User: The target is the PRD domain of Staphylococcus aureus GlcT: IADDNVLQVIIDSLNFISNTAMNVDSKQLVVSLTDHIIFAYKRLKQNQVISNPFVMETMQLYSDAYHIAKQVIDQLNAALDVHFPEDEIGFIALHIASNTEDLSM

The starting antibody Fv, numbered sequentially along each chain, is: VH: QVQLVQSGAEVKKPGASVKVSCKASGYINIYNIINWVRQAPRQGLEWMGMIIGLFPLSRYAQKFKDRVTMTRDTSTSTVYMELSSLRSEDTAVYYCARSDPGIVGMAFDYWGQGTLVTVSS VL: DIVMTQTPLSLSVTPGQPASISCRSSESLLDSNGNNYLYWYLHKPGQPPQLLIYLASNRFSGVPDRFSGSGSGTDFTLKISRVEAEDVGVYYCMQFKGNTYTFGGGTKVEIK

This is the structural model for those sequences.
Amino acid sequence: IADDNVLQVIIDSLNFISNTAMNVDSKQLVVSLTDHIIFAYKRLKQNQVISNPFVMETMQLYSDAYHIAKQVIDQLNAALDVHFPEDEIGFIALHIASNTEDLSM
Amino acid sequence: QVQLVQSGAEVKKPGASVKVSCKASGYINIYNIINWVRQAPRQGLEWMGMIIGLFPLSRYAQKFKDRVTMTRDTSTSTVYMELSSLRSEDTAVYYCARSDPGIVGMAFDYWGQGTLVTVSS
Amino acid sequence: DIVMTQTPLSLSVTPGQPASISCRSSESLLDSNGNNYLYWYLHKPGQPPQLLIYLASNRFSGVPDRFSGSGSGTDFTLKISRVEAEDVGVYYCMQFKGNTYTFGGGTKVEIK
């Protein structure tokens, strides 16, 4: 399920997006996002529930991170032939925002 | 694995405000949501609102939206619930509780010990 | 807001006998993926509430198998196959449809 091929696809997609869409070279962000997406992939394969009550607020407050998260999800859906739910876009956006935004308020 | 520790009991007068803290320890991820639930004497459980512990994203129950504010201090992994314009019917035990979006379907799996707030003249 | 109605208000049960608690929602709690956003908690005196059942029918880790949840849509049931002394307390259902939470009014279970 999280075999070497799936893992490599995830890493390649995140590196491409990081270098082209975010214009940021952050190894820490790629590692942390990869870990999250592996768990998200396992949830999807096991048909486990995921709920994100703040998708709309995330899109409004962290719109740049949300756009990048959507690009990541769209690329992963195509490469892995899966359909990650929209709730995951919100969580990936929060993950990106935690590494690119000032969270002190 | 996760612990939620709340601040101590409070006695307040009508019209005052109270601010209760909830400090999380153990495994904490950036998506964990802290909920506030209260129980007045001889009454049921009542959800007041929620906040993601590391982000300024919150949602309040309609009943409390004009009087409740939830904030966080990310450096100490602490969430605060402030209830203003206190009335005697706000006398209750206040609980914080965690929900994790990907675990148990947003159920409250970890609870704080509760904080008694007494509002009396 | 989704209104949650529990019946009965209280139960007095002989030890070892079954108990059944009903919860009805004003709106369907079923999502398009077949999940029912309905949860059961037990609140014992002097303790915080504890999770028993999530998503209508799943027992939380450590919950004895004498507890079971069933139902779908608007009608849900919690069953205790054989009530024990440690099961005394107030049982609450809760919903999470529409990104807010609502509790039922509670059902007190006591041993007679």

All structures and binding changes here are predictions, not measurements.

Does I to M at heavy position 52 hurt or help binding?

Reply: It is predicted to help slightly, and becomes the baseline. Methionine keeps isoleucine's contact with target F54 and also reaches target L94, plausibly because it is longer and more flexible.

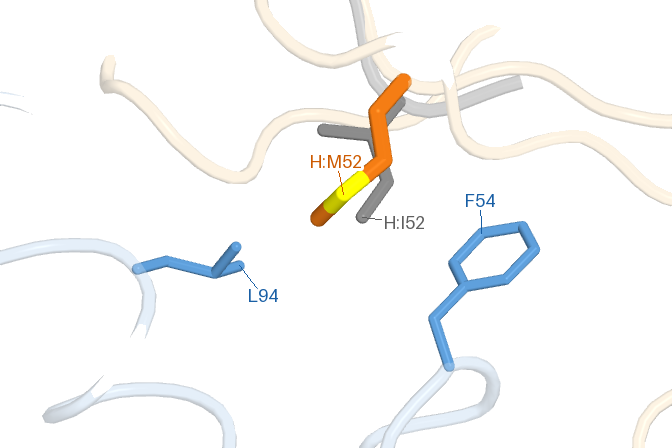
Heavy I52 to M by target F54 and L94, with the old side chain gray, the new orange and target residues blue. Dashes in these pictures mark polar contacts in a single prediction; a bond that most other predictions lack is treated as absent in the text.

User: Does affinity improve with heavy M to L at position 52, S to A at 58 and P to M at 101?

Reply: No, predicted affinity is steady, so the baseline stays. Heavy M101 adds target N52 and P53 to proline's contact with F91, but heavy L52 gives up target L94.

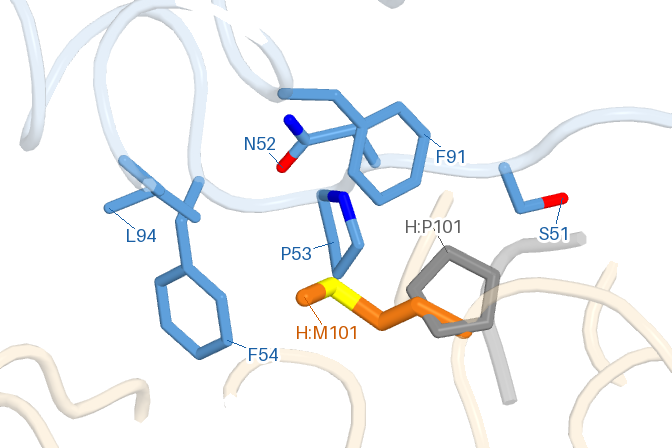
Heavy P101 to M by target N52, P53 and F91.

User: Take heavy M to L at position 52, G to L at 102 and V to L at 104, plus light Y to W at 37. Does that at least match the baseline?

Reply: Yes, it surpasses it in predicted binding and replaces it. Where glycine only grazed the target, heavy L102 lies against target R43 and F91 and makes a backbone hydrogen bond to Q48. Light W37 keeps target V49 and trades a hydrogen bond to S51 for packing. Heavy L52 loses target L94, and heavy 104 still has no lasting contact. More buried surface may explain the gain, though no mutation is isolated.

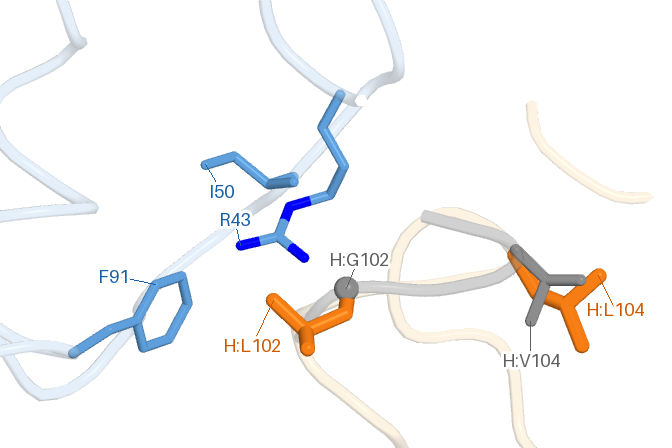
Heavy G102 to L and V104 to L, with target R43, I50 and F91.

User: Is the interaction reinforced by S to A at heavy position 58 alone?

Reply: No, it is predicted to stay as is, and the baseline stands. Either residue only brushes target F54.

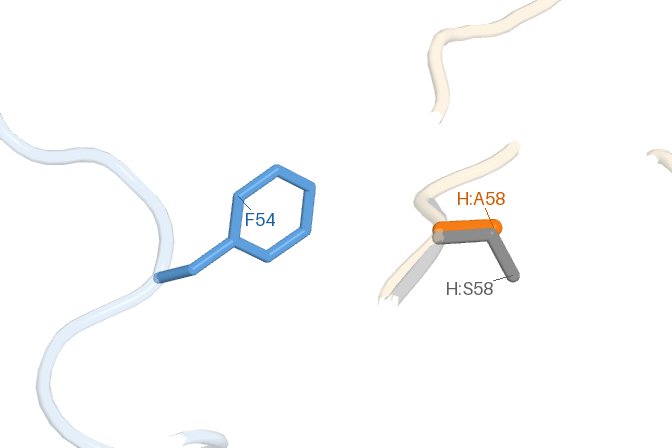
Heavy S58 to A by target F54.

User: Would heavy L to I at position 57 and P to F at 101, with light N to Y at 35 and W to Y at 37, be worth keeping?

Reply: Not especially; computed binding barely changes. Heavy F101 gains target P53 and F54 but loses the backbone hydrogen bond to S51. Both light positions loosen their hold on target V49, while heavy I57 keeps leucine's partners.

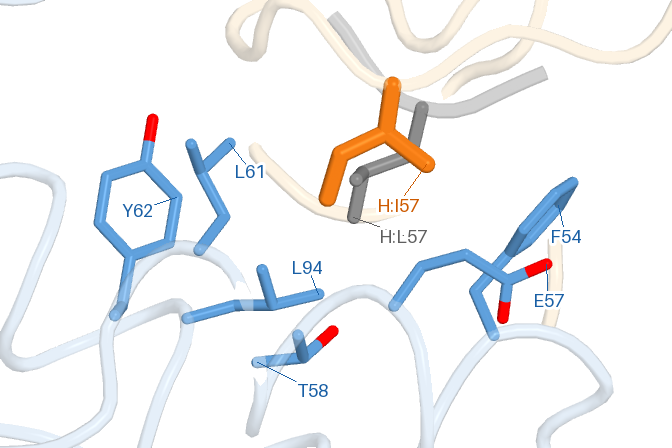
Heavy L57 to I by target F54, E57 and L61.

User: What happens with heavy G to P at position 53, D to N at 100, P to G at 101 and L to G at 102?

Reply: Predicted binding stays put, as does the baseline. The glycines give up packing against target F91 and R43, but the backbone bond to S51 survives. Heavy Y31 picks up target R43, perhaps compensating. Heavy 53 and 100 remain without steady contacts.

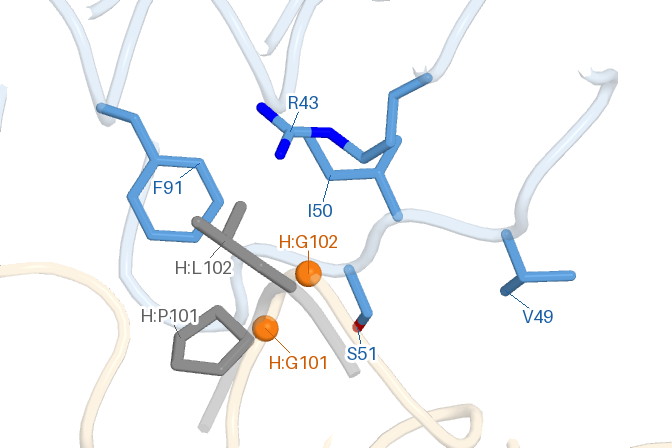
Heavy L102 to G and P101 to G by target R43, S51 and F91.

User: Do heavy F to H at position 55, R to F at 59 and L to W at 102 hurt or help?

Reply: They hurt predicted binding and are dropped. Heavy F59 loses arginine's salt bridge with target E57 and its hydrogen bond to the P53 backbone. That may outweigh heavy H55's new hydrogen bonds to target Y62 and S98 and heavy W102's wider packing, though either could carry its own cost.

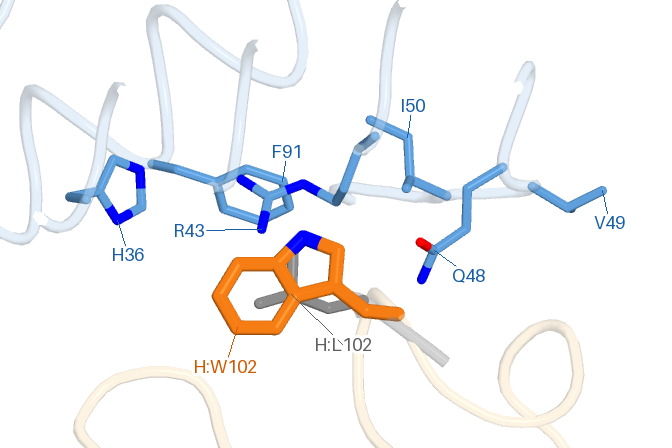
Heavy L102 to W by target H36, R43, I50 and F91.

User: Does affinity improve with heavy I to L at position 33, S to A at 58 and P to M at 101?

Reply: Yes, predicted affinity improves slightly, making this the baseline. Heavy M101 retains proline's backbone bond to target S51 and contact with F91, and also lies along S51, N52 and P53. Heavy L33 keeps target F54 but releases P53, and heavy A58 stays peripheral. A flexible side chain may suit this loop, but methionine brought no net gain in an earlier combination, so the credit belongs to the set.

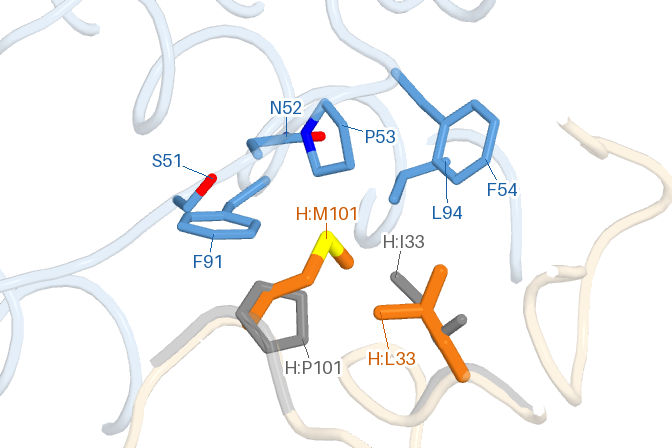
Heavy P101 to M and I33 to L by target S51, N52, P53, F54 and F91.

User: Is a variant with heavy M to G at position 101, L to G at 102 and L to N at 104, plus light W to F at 37, at least as good?

Reply: Yes, its predicted binding matches the baseline without displacing it. The glycines shed packing, and light F37 loses target S51. Again the backbone bond to target S51 persists and heavy Y31 takes up target R43, possibly offsetting the losses.

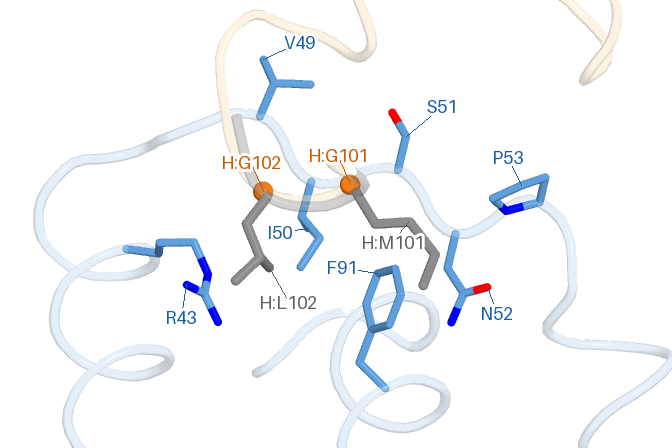
Heavy M101 to G and L102 to G by target R43, S51, P53 and F91.

User: Would heavy L to I at position 57, A to S at 58 and L to Q at 102, with light W to F at 37, reinforce the interaction?

Reply: No, they are expected to undermine it and are not kept. Polar heavy Q102 loses leucine's packing against target R43 and F91 and the backbone bond to Q48, while light F37 loses target S51. Heavy 57 and 58 keep their partners.

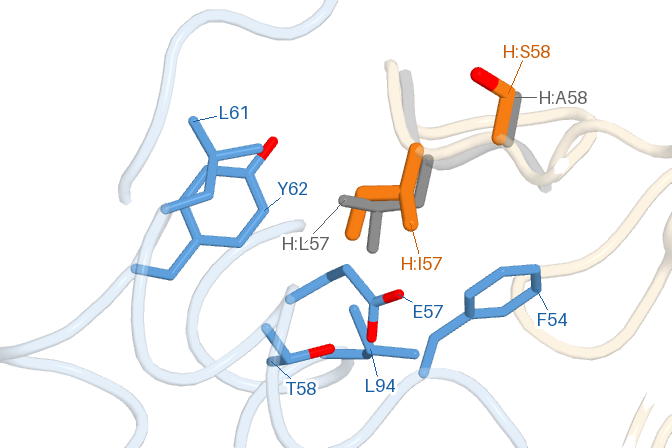
Heavy L57 to I and A58 to S by target F54, E57 and L61.

User: Would L to M at heavy position 52 be worth adopting?

Reply: Not especially; modelled binding barely changes, so leucine stays. Both touch target F54, and methionine's extra reach to L94 brings no evident benefit here.

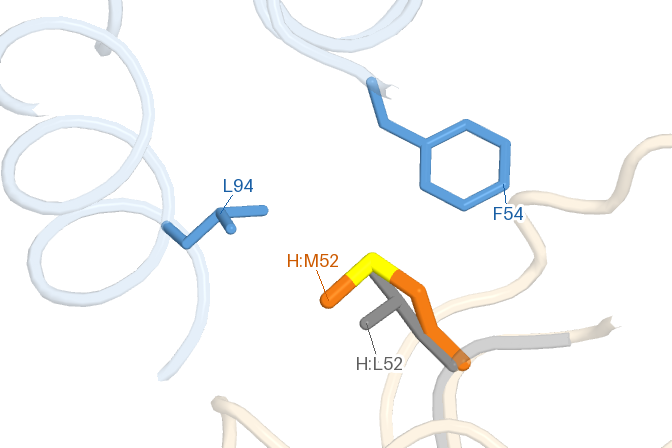
Heavy L52 to M by target F54 and L94.

User: What happens with heavy G to I at position 53, A to T at 58 and S to T at 99?

Reply: Computed binding holds level, and the baseline remains. Heavy 53 and 99 have no lasting target contact before or after, and heavy 58 still only skims target F54.

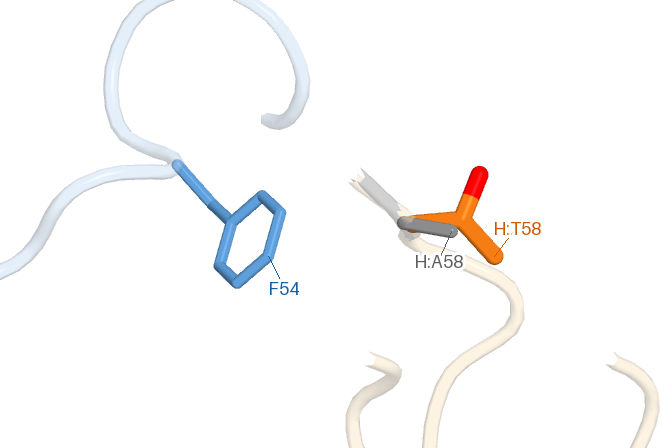
Heavy A58 to T by target F54.

User: Do heavy L to G at position 52 and M to Y at 101, with light N to Y at 35 and N to D at 99, hurt or help?

Reply: They are predicted to hurt, and are set aside. Heavy G52 loses target F54, perhaps leaving a hollow beside the ring. The decline comes despite heavy Y101 reaching target F54 and L94 and light Y35 hydrogen bonding to the target N47 backbone. Light D99 still meets target P53, but adds a charge there.

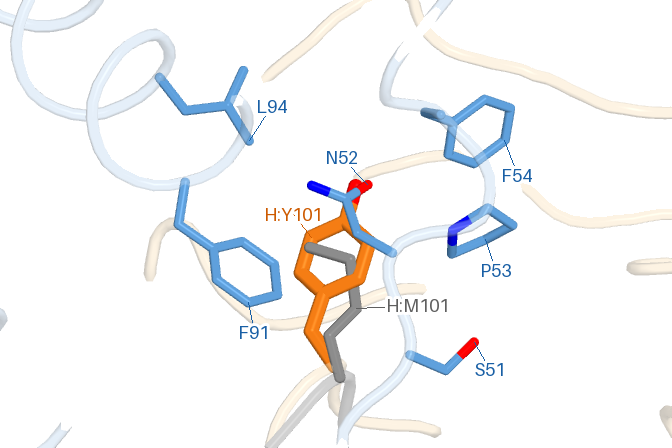
Heavy M101 to Y by target P53, F54, F91 and L94.

User: Does affinity improve with just heavy L to I at position 57, A to S at 58 and L to Q at 102?

Reply: No, predicted affinity drops slightly, so the baseline holds. Heavy Q102 again barely reaches target R43 and F91, where leucine sat closely. The drop was greater with light F37 included, suggesting that tryptophan helps in this setting.

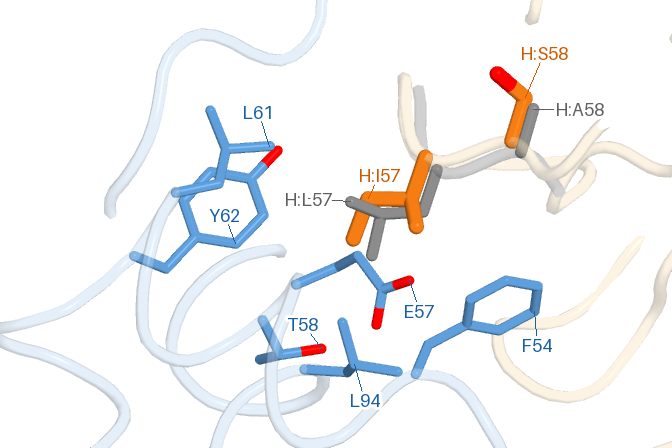
Heavy L57 to I and A58 to S by target F54, E57 and L61.

User: I need at least the baseline's binding. Does heavy I to Q at position 30, with light L to Y at 55 and F to W at 96, clear that bar?

Reply: No, it is predicted to fall short. Heavy Q30 gains a hydrogen bond to target H95 but loses isoleucine's nonpolar contact with L94. The larger light Y55 and W96 merely keep target V49 and P53, respectively. Heavy L52 and L57 slip off target F54 and L61, respectively, which may contribute.

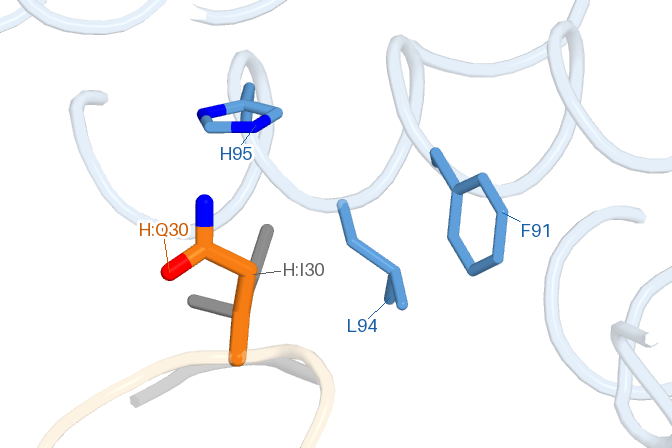
Heavy I30 to Q by target F91, L94 and H95.

User: Is the interaction reinforced by heavy G to L at position 53, A to S at 58, M to I at 101 and L to G at 102?

Reply: No, it is predicted to be far weaker, and the baseline stays. Heavy I101 loses the backbone bond to target S51 and packing against S51 and P53, while heavy G102 loses its hold on target R43, Q48 and F91. Contacts at heavy 53 and 58 are unchanged. Heavy G102 was tolerated beside G101, so branched isoleucine may be distorting the loop, though this variant cannot establish that.

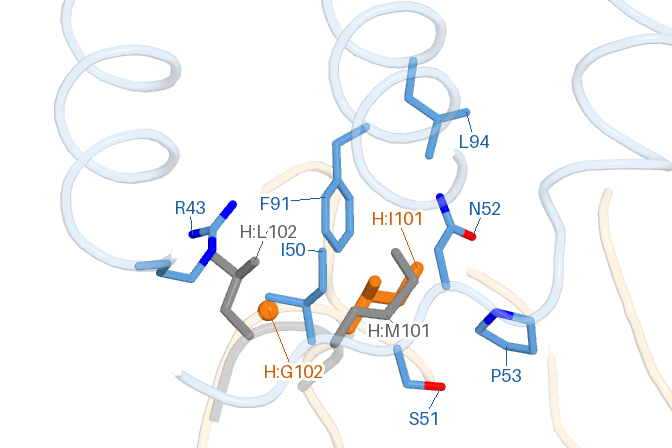
Heavy M101 to I and L102 to G by target R43, S51, P53 and F91.

User: Would heavy A to I at position 58, with light W to I at 37 and N to W at 99, be worth keeping?

Reply: No, predicted binding declines. Light I37 loses target V49 and S51, and heavy M50 and L52 lose target F54, which heavy I58 still only grazes. Light W99 spreads from target P53 onto S51 and N52, apparently without making up the difference.

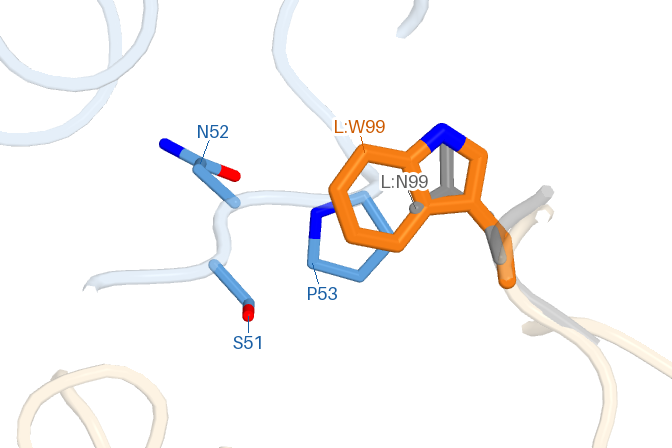
Light N99 to W by target S51, N52 and P53.

User: Which design is best overall, and what does this target want?

Reply: The best carries heavy L33, L52, A58, M101, L102 and L104 with light W37, and is predicted to bind far better than the start: VH: QVQLVQSGAEVKKPGASVKVSCKASGYINIYNLINWVRQAPRQGLEWMGMILGLFPLARYAQKFKDRVTMTRDTSTSTVYMELSSLRSEDTAVYYCARSDMLILGMAFDYWGQGTLVTVSS VL: DIVMTQTPLSLSVTPGQPASISCRSSESLLDSNGNNWLYWYLHKPGQPPQLLIYLASNRFSGVPDRFSGSGSGTDFTLKISRVEAEDVGVYYCMQFKGNTYTFGGGTKVEIK

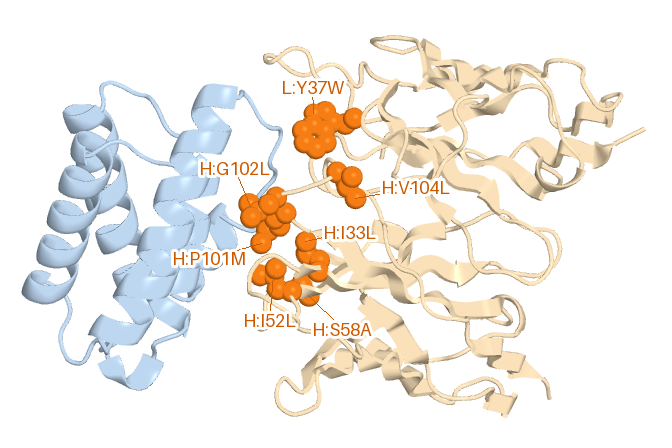
The final complex, with the target pale blue, the binder pale orange and side chains changed from the start as orange spheres.

The predictions favor nonpolar cover for the target loop from V49 to F54. Heavy L33, M50, L52 and L57 surround target F54, heavy M101 and M106 and light F96 meet target P53, and light W37 and L55 cover target V49. Leucine or methionine serves at heavy 52, and an aromatic ring appears preferable at light 37.

On the target's helices, they favor hydrophobic heavy M101 and L102 against target F91, and heavy I30 and F55 against target L94. Polar anchors complete the interface: heavy R59 pairs with target E57, heavy Y31 hydrogen bonds to target H36 and H95, and the backbone of heavy 101 and 102 bonds to target S51 and Q48.

The cautions all come from combined mutations. The predictions disfavor variants that remove heavy R59, put glycine at heavy 52, glutamine at heavy 30 or 102, or isoleucine at light 37, and especially the one pairing heavy I101 with G102. Glycines at both heavy 101 and 102 are tolerated, and extra aromatic bulk is no guarantee of better predicted binding.